Student: The site centres on a tryptophan in a loop of the target, an iron chaperone from an unclassified Butyrivibrio. The binder is an antibody Fv, numbered sequentially along each chain.

The target sequence, possibly a single domain, is MLNIERCPRNAYREGKCMTITDFINLQSDPKIKEILNDVYKTIREAIPDAEECISWNMPTFRKGKNIIHFAPAKKHLGIYPGPDAIEAFAGRLTDFNTSKGAIQFPYNKEIPYELIAEIAKWSYEQNAVE

The starting binder is VH: EVQLVESGGGLVKPGGSLKLSCTASGFTFSDYGMSWVRQTPEKRLEWVAFITSSGSDTYYPDTVKGRFTISRDNAENTLYLQMSSLKSEDTAIYYCARDHFDIMDYWGLGTTLTVSS VL: DIQMTQSPSSLSASLGGRVTITCKASQDIENYLAWYQHKPGKGPRLLIHYANMLAPGIPSRFSGSGSGRDYSFSISNLEPEDVATYYCLQGYEDWSFGAGTKLELK

Co-folded model of the target and the binder:
Amino acid sequence: MLNIERCPRNAYREGKCMTITDFINLQSDPKIKEILNDVYKTIREAIPDAEECISWNMPTFRKGKNIIHFAPAKKHLGIYPGPDAIEAFAGRLTDFNTSKGAIQFPYNKEIPYELIAEIAKWSYEQNAVE
Amino acid sequence: EVQLVESGGGLVKPGGSLKLSCTASGFTFSDYGMSWVRQTPEKRLEWVAFITSSGSDTYYPDTVKGRFTISRDNAENTLYLQMSSLKSEDTAIYYCARDHFDIMDYWGLGTTLTVSS
Amino acid sequence: DIQMTQSPSSLSASLGGRVTITCKASQDIENYLAWYQHKPGKGPRLLIHYANMLAPGIPSRFSGSGSGRDYSFSISNLEPEDVATYYCLQGYEDWSFGAGTKLELK
Repeated sequence: MLNIERCPRNAYREGKCMTITDFINLQSDPKIKEILNDVYKTIREAIPDAEECISWNMPTFRKGKNIIHFAPAKKHLGIYPGPDAIEAFAGRLTDFNTSKGAIQFPYNKEIPYELIAEIAKWSYEQNAVE
Repeated sequence: EVQLVESGGGLVKPGGSLKLSCTASGFTFSDYGMSWVRQTPEKRLEWVAFITSSGSDTYYPDTVKGRFTISRDNAENTLYLQMSSLKSEDTAIYYCARDHFDIMDYWGLGTTLTVSS
Repeated sequence: DIQMTQSPSSLSASLGGRVTITCKASQDIENYLAWYQHKPGKGPRLLIHYANMLAPGIPSRFSGSGSGRDYSFSISNLEPEDVATYYCLQGYEDWSFGAGTKLELK
């Protein structure tokens, strides 16, 4: 049970909580910032009812529980939709390095934003709790 | 610098009560959830309580539920653990820990509770 | 309750060497696993979170891997300051720790 209320509601004004936008703006590499902003917009639009937070030190979308994380690594974008999503999308992930709960999208290749959106939407539909 | 300082430990007889405190500095205390974790004489670590940043929700494992109460005073930057109906099994070093993004990232030095007759 | 089986309980290794510690969970914990270093008289220190992500300020000679129920932690290029007890922690449900591994230098 991950009960994760971390901030007073509406407490972002004083810098008491880090937003996904705050996290992205701390990145020093402009190319990584741009990719993270594009991923953020992509997932936001795919699951508009999900709440945003930072959880396990990663930008996170949640509804009752964590739905999907994303985070930069040195050479790739990490997407963490959980193992059920990786299994469900296995046939469409054959060109990427995956683990049981993670997908690696190298920065030196085109990022498949539409696929990321589909994965996020699928994970939301399977896991969201009111 | 983040600092967490526990106090209030001591020697208590079985069935007794004790209240631990943890004073926080170096960060905005009201922005963070907090936990109590104990280390037994066998060197095992056990989580014993969690409280949200606002104090609105509290959580406990079954081993202490009903006997321990976590609370906080955000104006005084202080976390508390009220313990009652103490058992010899509660003998431990008690740490407070800051929860940052579901990760306990900073811990205090601990305060020792001994429960014996 | 999620049980974490950590092994070995103790080990000795030489300076400059490499050690590996494992934790097995009683169920899938979806990489919600952290590794801590604990030295006497101090609080535990976070090394790794989310199975393989280094905490801020932690040297890259510390590493983590694994998924599902099976997780590993390694220290390469051992230094004297690495003498400590190491614990895994699952954060999937109600936080529970492995029993710990005491590391000593030969």

Tutor: That tryptophan is W56, and both antibody chains lie against it. Every structure and change in binding we discuss is computed, not measured. Each step modifies the parent, meaning the best design so far.

Student: Light-chain Y50, in CDR-L2, rests against the target's W56, M58 and Y80. I need a binder at least as good as the parent. Does Y50F clear that bar?

Tutor: Yes, it is predicted to surpass it, and becomes the parent. F50 keeps those neighbours, which probably suit a plain aromatic ring better than one bearing a hydroxyl. The pose shifts, and heavy-chain D102 leaves W56 and gains a salt bridge to the target's R62.

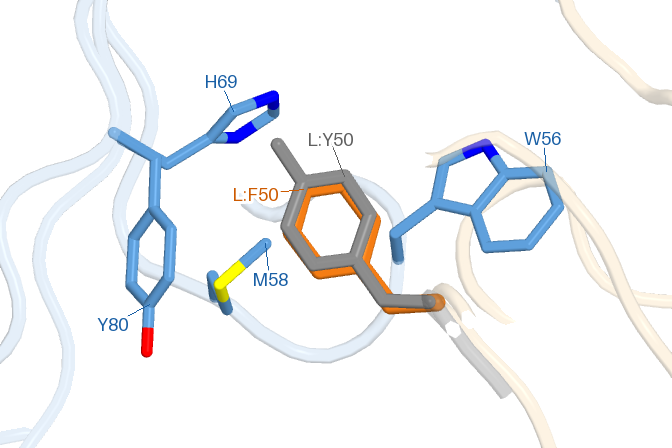
Light-chain Y50F beside W56, M58, H69 and Y80, with the old side chain gray, the new one orange and target residues blue. The close-ups each come from a single predicted structure, whose polar contacts are dashed; the discussion ignores those that don't recur across predictions.

Student: Heavy-chain D31 skims the target's I4 and G15 to C17, while heavy-chain I103 leans on W56. If we make D31E and I103T, do we lose affinity?

Tutor: Yes, predicted affinity falls sharply. The binder moves, E31 only brushes G15, and T103 still meets W56. A smaller, polar threonine may cover the tryptophan poorly, but either swap could be responsible.

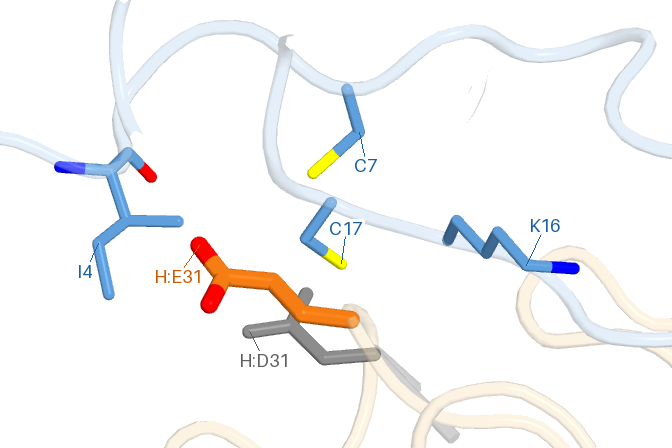
Heavy-chain D31E near the target's I4, C7, K16 and C17.

Student: Heavy-chain T52 sits against the target's E14, and light-chain H49, a framework residue, against W56. Weaker or stronger: the binder with T52R and H49Y?

Tutor: Neither, by prediction, so the parent stays. R52 grazes P8 and Y12, while Y49 keeps W56 and hydrogen-bonds to N57. Another polar ring seems acceptable there, though the swaps could offset each other.

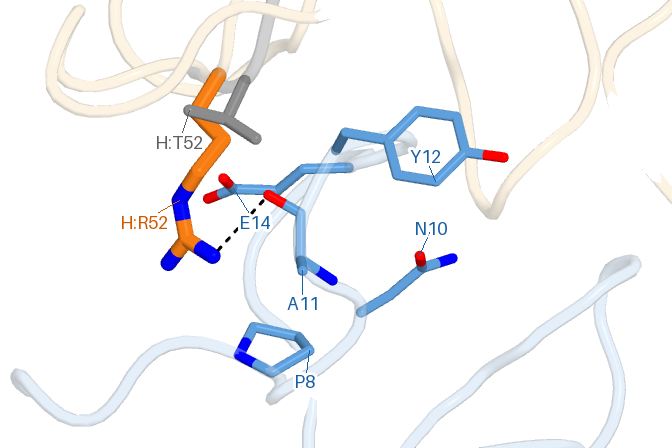
Heavy-chain T52R near the target's P8, Y12 and E14.

Student: Heavy-chain H100, in CDR-H3, only just reaches the target's K16. Does H100T impair binding?

Tutor: No, modelled binding is left intact, and we keep the parent. T100 has equally faint contact, now with N10, and light-chain M53 settles against M58. The histidine ring apparently contributes little.

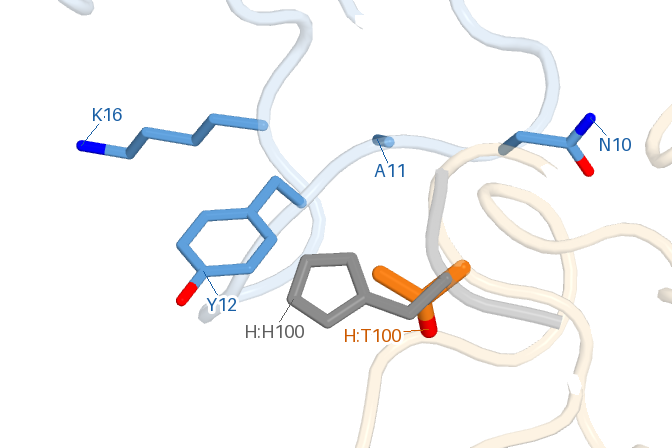
Heavy-chain H100T near the target's N10 and K16.

Student: Light-chain Y32, in CDR-L1, lies against the target's W56, N66 and H69, hydrogen-bonding to the last two. Does Y32R weaken or strengthen the association?

Tutor: It weakens it greatly in the prediction, leaving no reliable pose. Arginine can donate hydrogen bonds, but its flexible, charged side chain probably cannot replace a ring that holds a hydroxyl in place.

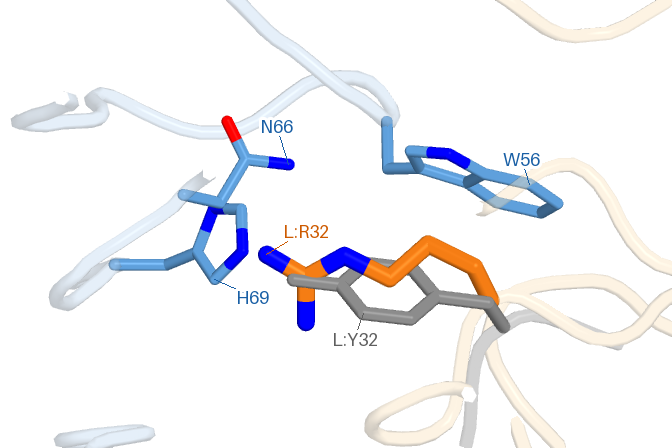
Light-chain Y32R with the target's W56, N66 and H69.

Student: Heavy-chain D102 hydrogen-bonds to the target's S55 and pairs with R62, and light-chain F50 touches W56, M58 and Y80. True or false: D102S with F50Y would boost affinity.

Tutor: False; predicted affinity drops steeply, and the binder cannot be placed with confidence. The starting design had a defined pose with Y50, so I suspect serine's inability to form the salt bridge adds to the damage, although D102S is not tried alone.

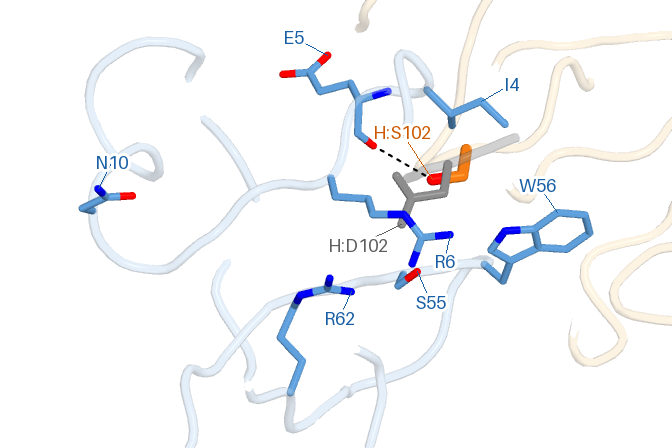
Heavy-chain D102S near the target's S55, W56 and R62.

Student: Light-chain D94, in CDR-L3, brushes the target's R13. Is the D94N variant at least as good as the parent?

Tutor: Yes, it is expected to roughly match the parent, without replacing it. N94 grazes M1, while light-chain F50 and M53 pick up H69 and M58, respectively. The negative charge looks dispensable at this edge.

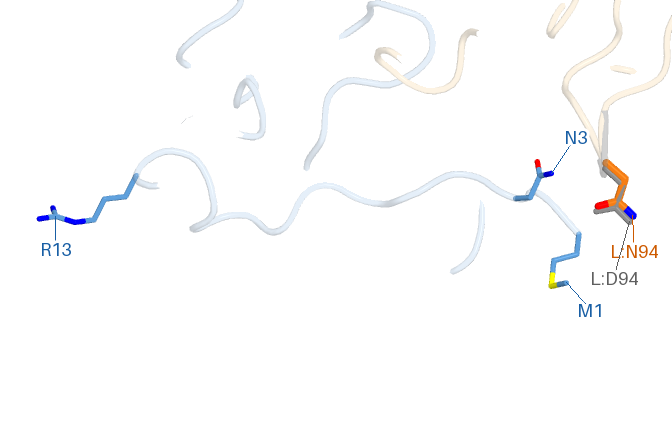
Light-chain D94N near the target's M1, N3 and R13.

Student: Heavy-chain H100 makes light contact with the target's K16, as does light-chain G91 with W56. Do H100G and G91W together cost us affinity?

Tutor: Yes, computed affinity falls a long way, and no dependable pose emerges. Glycine might loosen CDR-H3, or the added tryptophan might crowd W56; this pair cannot tell us which.

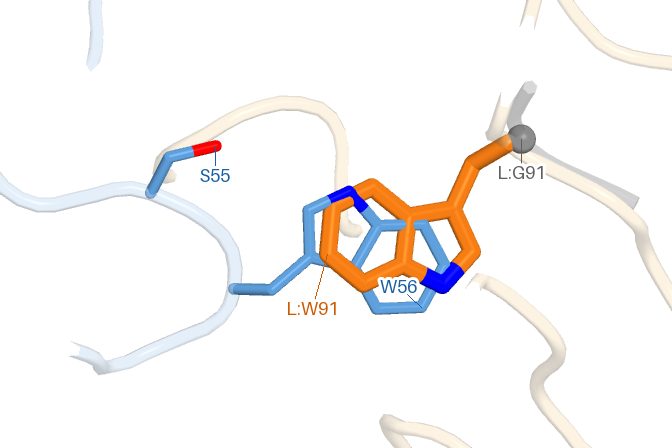
Light-chain G91W, laid onto the parent's pose, beside the target's S55 and W56.

Student: Back to light-chain Y32, with its ring on W56 and its hydrogen bonds to N66 and H69. Is the binder weaker or stronger with Y32M?

Tutor: Weaker, the prediction says. M32 still touches W56 but cannot make those bonds. The pose shifts, heavy-chain D102 trades R62 for W56, and light-chain E30 leaves P83. Hydrophobic contact alone seems insufficient here.

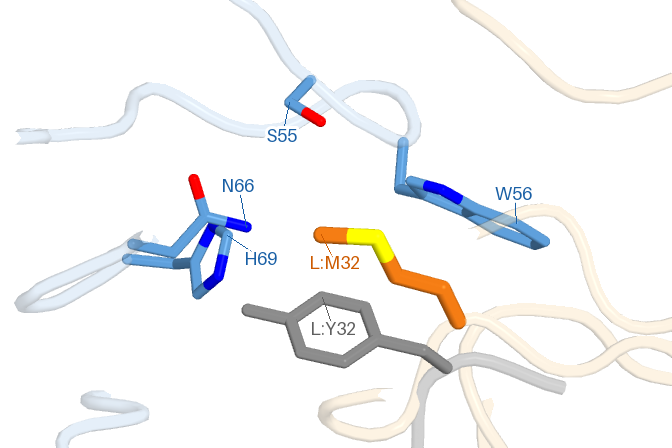
Light-chain Y32M with the target's W56, N66 and H69.

Student: The other Y32, on the heavy chain, rests on the target's K16, and light-chain D94 skims R13. Does heavy-chain Y32H with light-chain D94V impair binding?

Tutor: No, it improves predicted binding and gives us a new parent. H32 has no lasting target contact, and V94 merely brushes L2. As the pose shifts, light-chain M53 gains M58, and light-chain Y32 lies less closely against N66 while keeping its hydrogen bond. These contacts don't explain the gain or credit either swap.

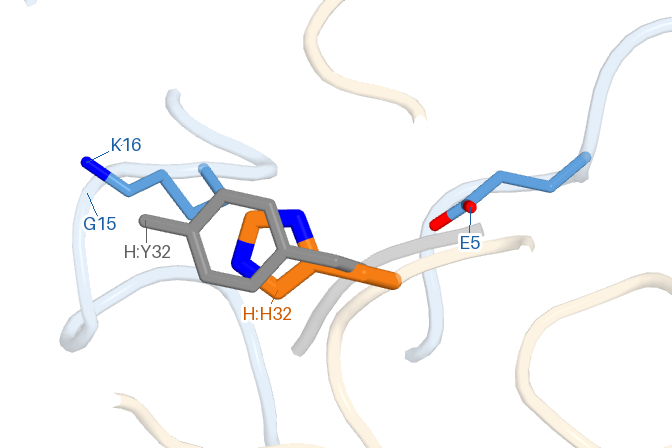
Heavy-chain Y32H near the target's E5, G15 and K16.

Student: In this parent, light-chain H49 touches the target's W56 and hydrogen-bonds to N57, while light-chain G91 grazes W56. Do H49R and G91R weaken or strengthen the association?

Tutor: They are predicted to weaken it. Both arginines reach W56, and R49 bonds to its backbone, but the hydrogen bond to N57 disappears, as does the salt bridge from heavy-chain D102 to R62. The added bulk and positive charge may disturb that polar arrangement.

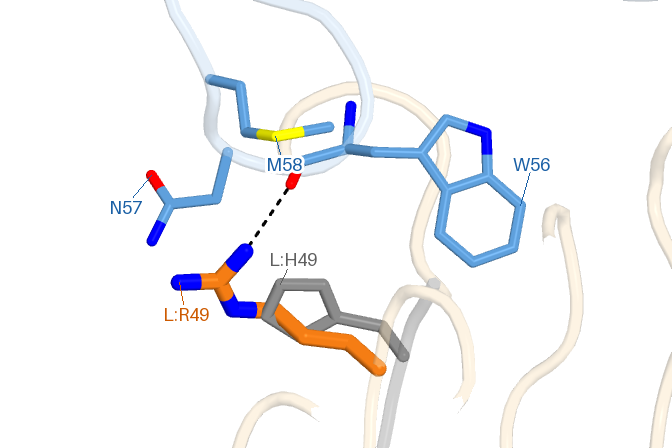
Light-chain H49R beside the target's W56, N57 and M58.

Student: Heavy-chain D99 just reaches the target's I4 and E5, and light-chain Y32 still touches W56 and bonds to N66 and H69. True or false: D99N with light-chain Y32L would raise affinity.

Tutor: False; modelled affinity plunges, with no trustworthy pose. Leucine lacks the ring and hydroxyl, which fits the earlier losses at this position, but D99N may contribute too.

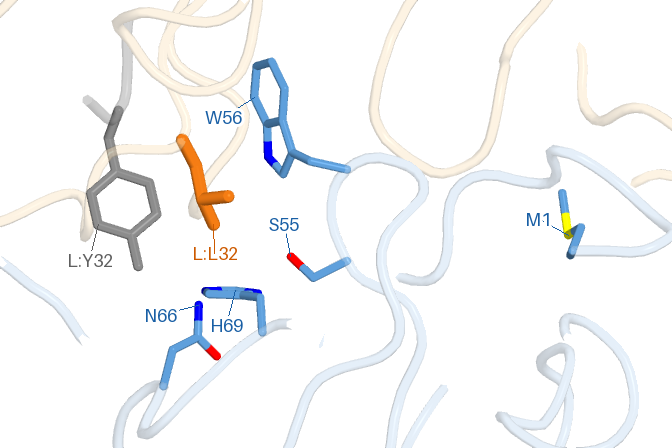
Light-chain Y32L with the target's W56, N66 and H69.

Student: Heavy-chain F101 nestles against the target's M18, I54, S55 and N57, and its backbone hydrogen-bonds to that of W56. Does F101L, together with Y32L at that same light-chain tyrosine, meet the parent's standard?

Tutor: No, it is predicted to fall far short, again without a settled pose. Leucine could keep the backbone bond but may fill F101's space less well. Since Y32L appears in both this step and the previous one, we cannot judge F101L itself.

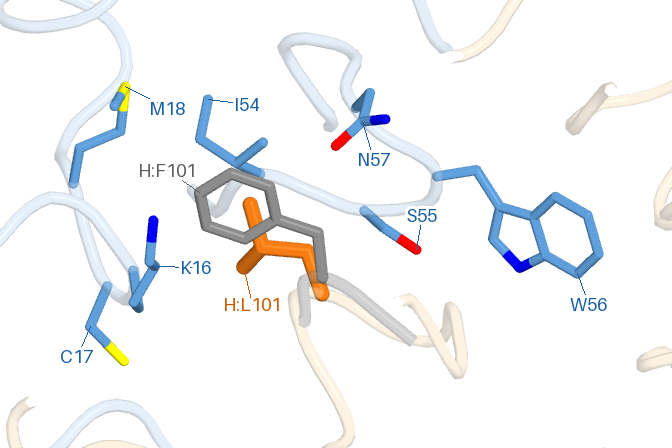
Heavy-chain F101L, laid onto the parent's pose, near the target's M18, I54, S55, W56 and N57.

Student: Heavy-chain Y59, in CDR-H2, skims the target's N3, and heavy-chain I103 leans on W56. If we make Y59D and I103L, do we lose affinity?

Tutor: No, we are predicted to gain it, and both swaps are kept. D59 has no persistent target contact, while L103 stays on W56. The pose shifts, and light-chain Y92 and W95 release M1 and L2. Leucine may fit the tryptophan better, but the swaps are not separated.

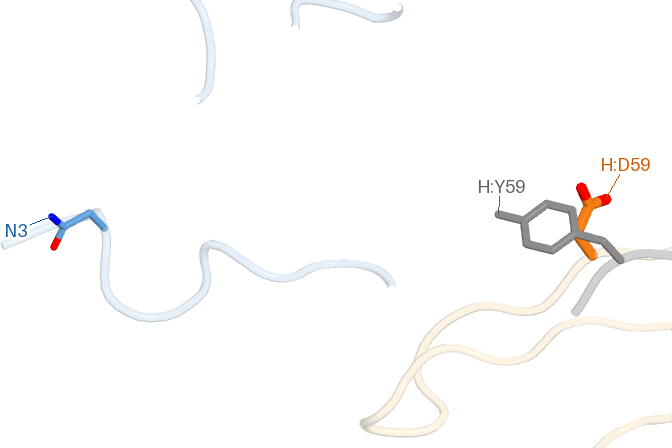
Heavy-chain Y59D near the target's N3.

Student: Which design comes out best overall?

Tutor: That last one, carrying heavy-chain Y32H, Y59D and I103L with light-chain Y50F and D94V. It is predicted to bind far better than the starting design, with a confidently modelled interface.

Its sequence is VH: EVQLVESGGGLVKPGGSLKLSCTASGFTFSDHGMSWVRQTPEKRLEWVAFITSSGSDTDYPDTVKGRFTISRDNAENTLYLQMSSLKSEDTAIYYCARDHFDLMDYWGLGTTLTVSS VL: DIQMTQSPSSLSASLGGRVTITCKASQDIENYLAWYQHKPGKGPRLLIHFANMLAPGIPSRFSGSGSGRDYSFSISNLEPEDVATYYCLQGYEVWSFGAGTKLELK

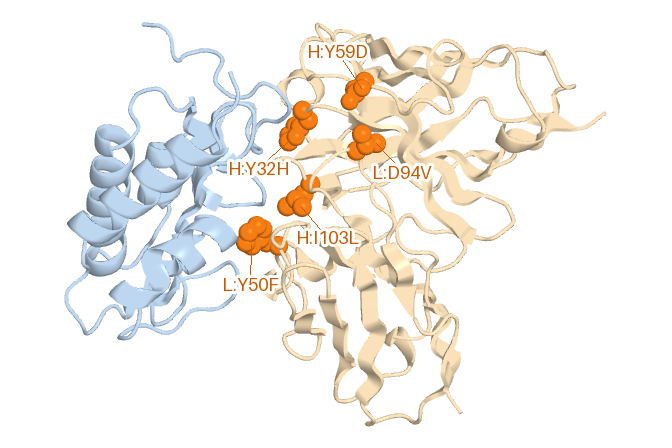
The final complex, with the target pale blue, the binder pale orange and side chains that differ from the start as orange spheres.

Student: So what does this target want from a binder?

Tutor: The predictions favor surrounding W56 with rings and hydrophobic side chains. On the light chain, that means tyrosine at 32, bonding to N66 and H69; phenylalanine at 50, against M58 and Y80 alongside M53; and a polar ring at 49, reaching N57. On the heavy chain, the best design has F101 against M18 and I54, an acidic D102 engaging S55 and R62, and a hydrophobic L103 on W56. Glancing contacts with the target's first few residues seem expendable.

The clearest thing to avoid is replacing light-chain Y32. Bulky residues at light-chain 91, threonine at heavy-chain 103 and loss of D102's charge also look risky, though that evidence comes only from paired swaps.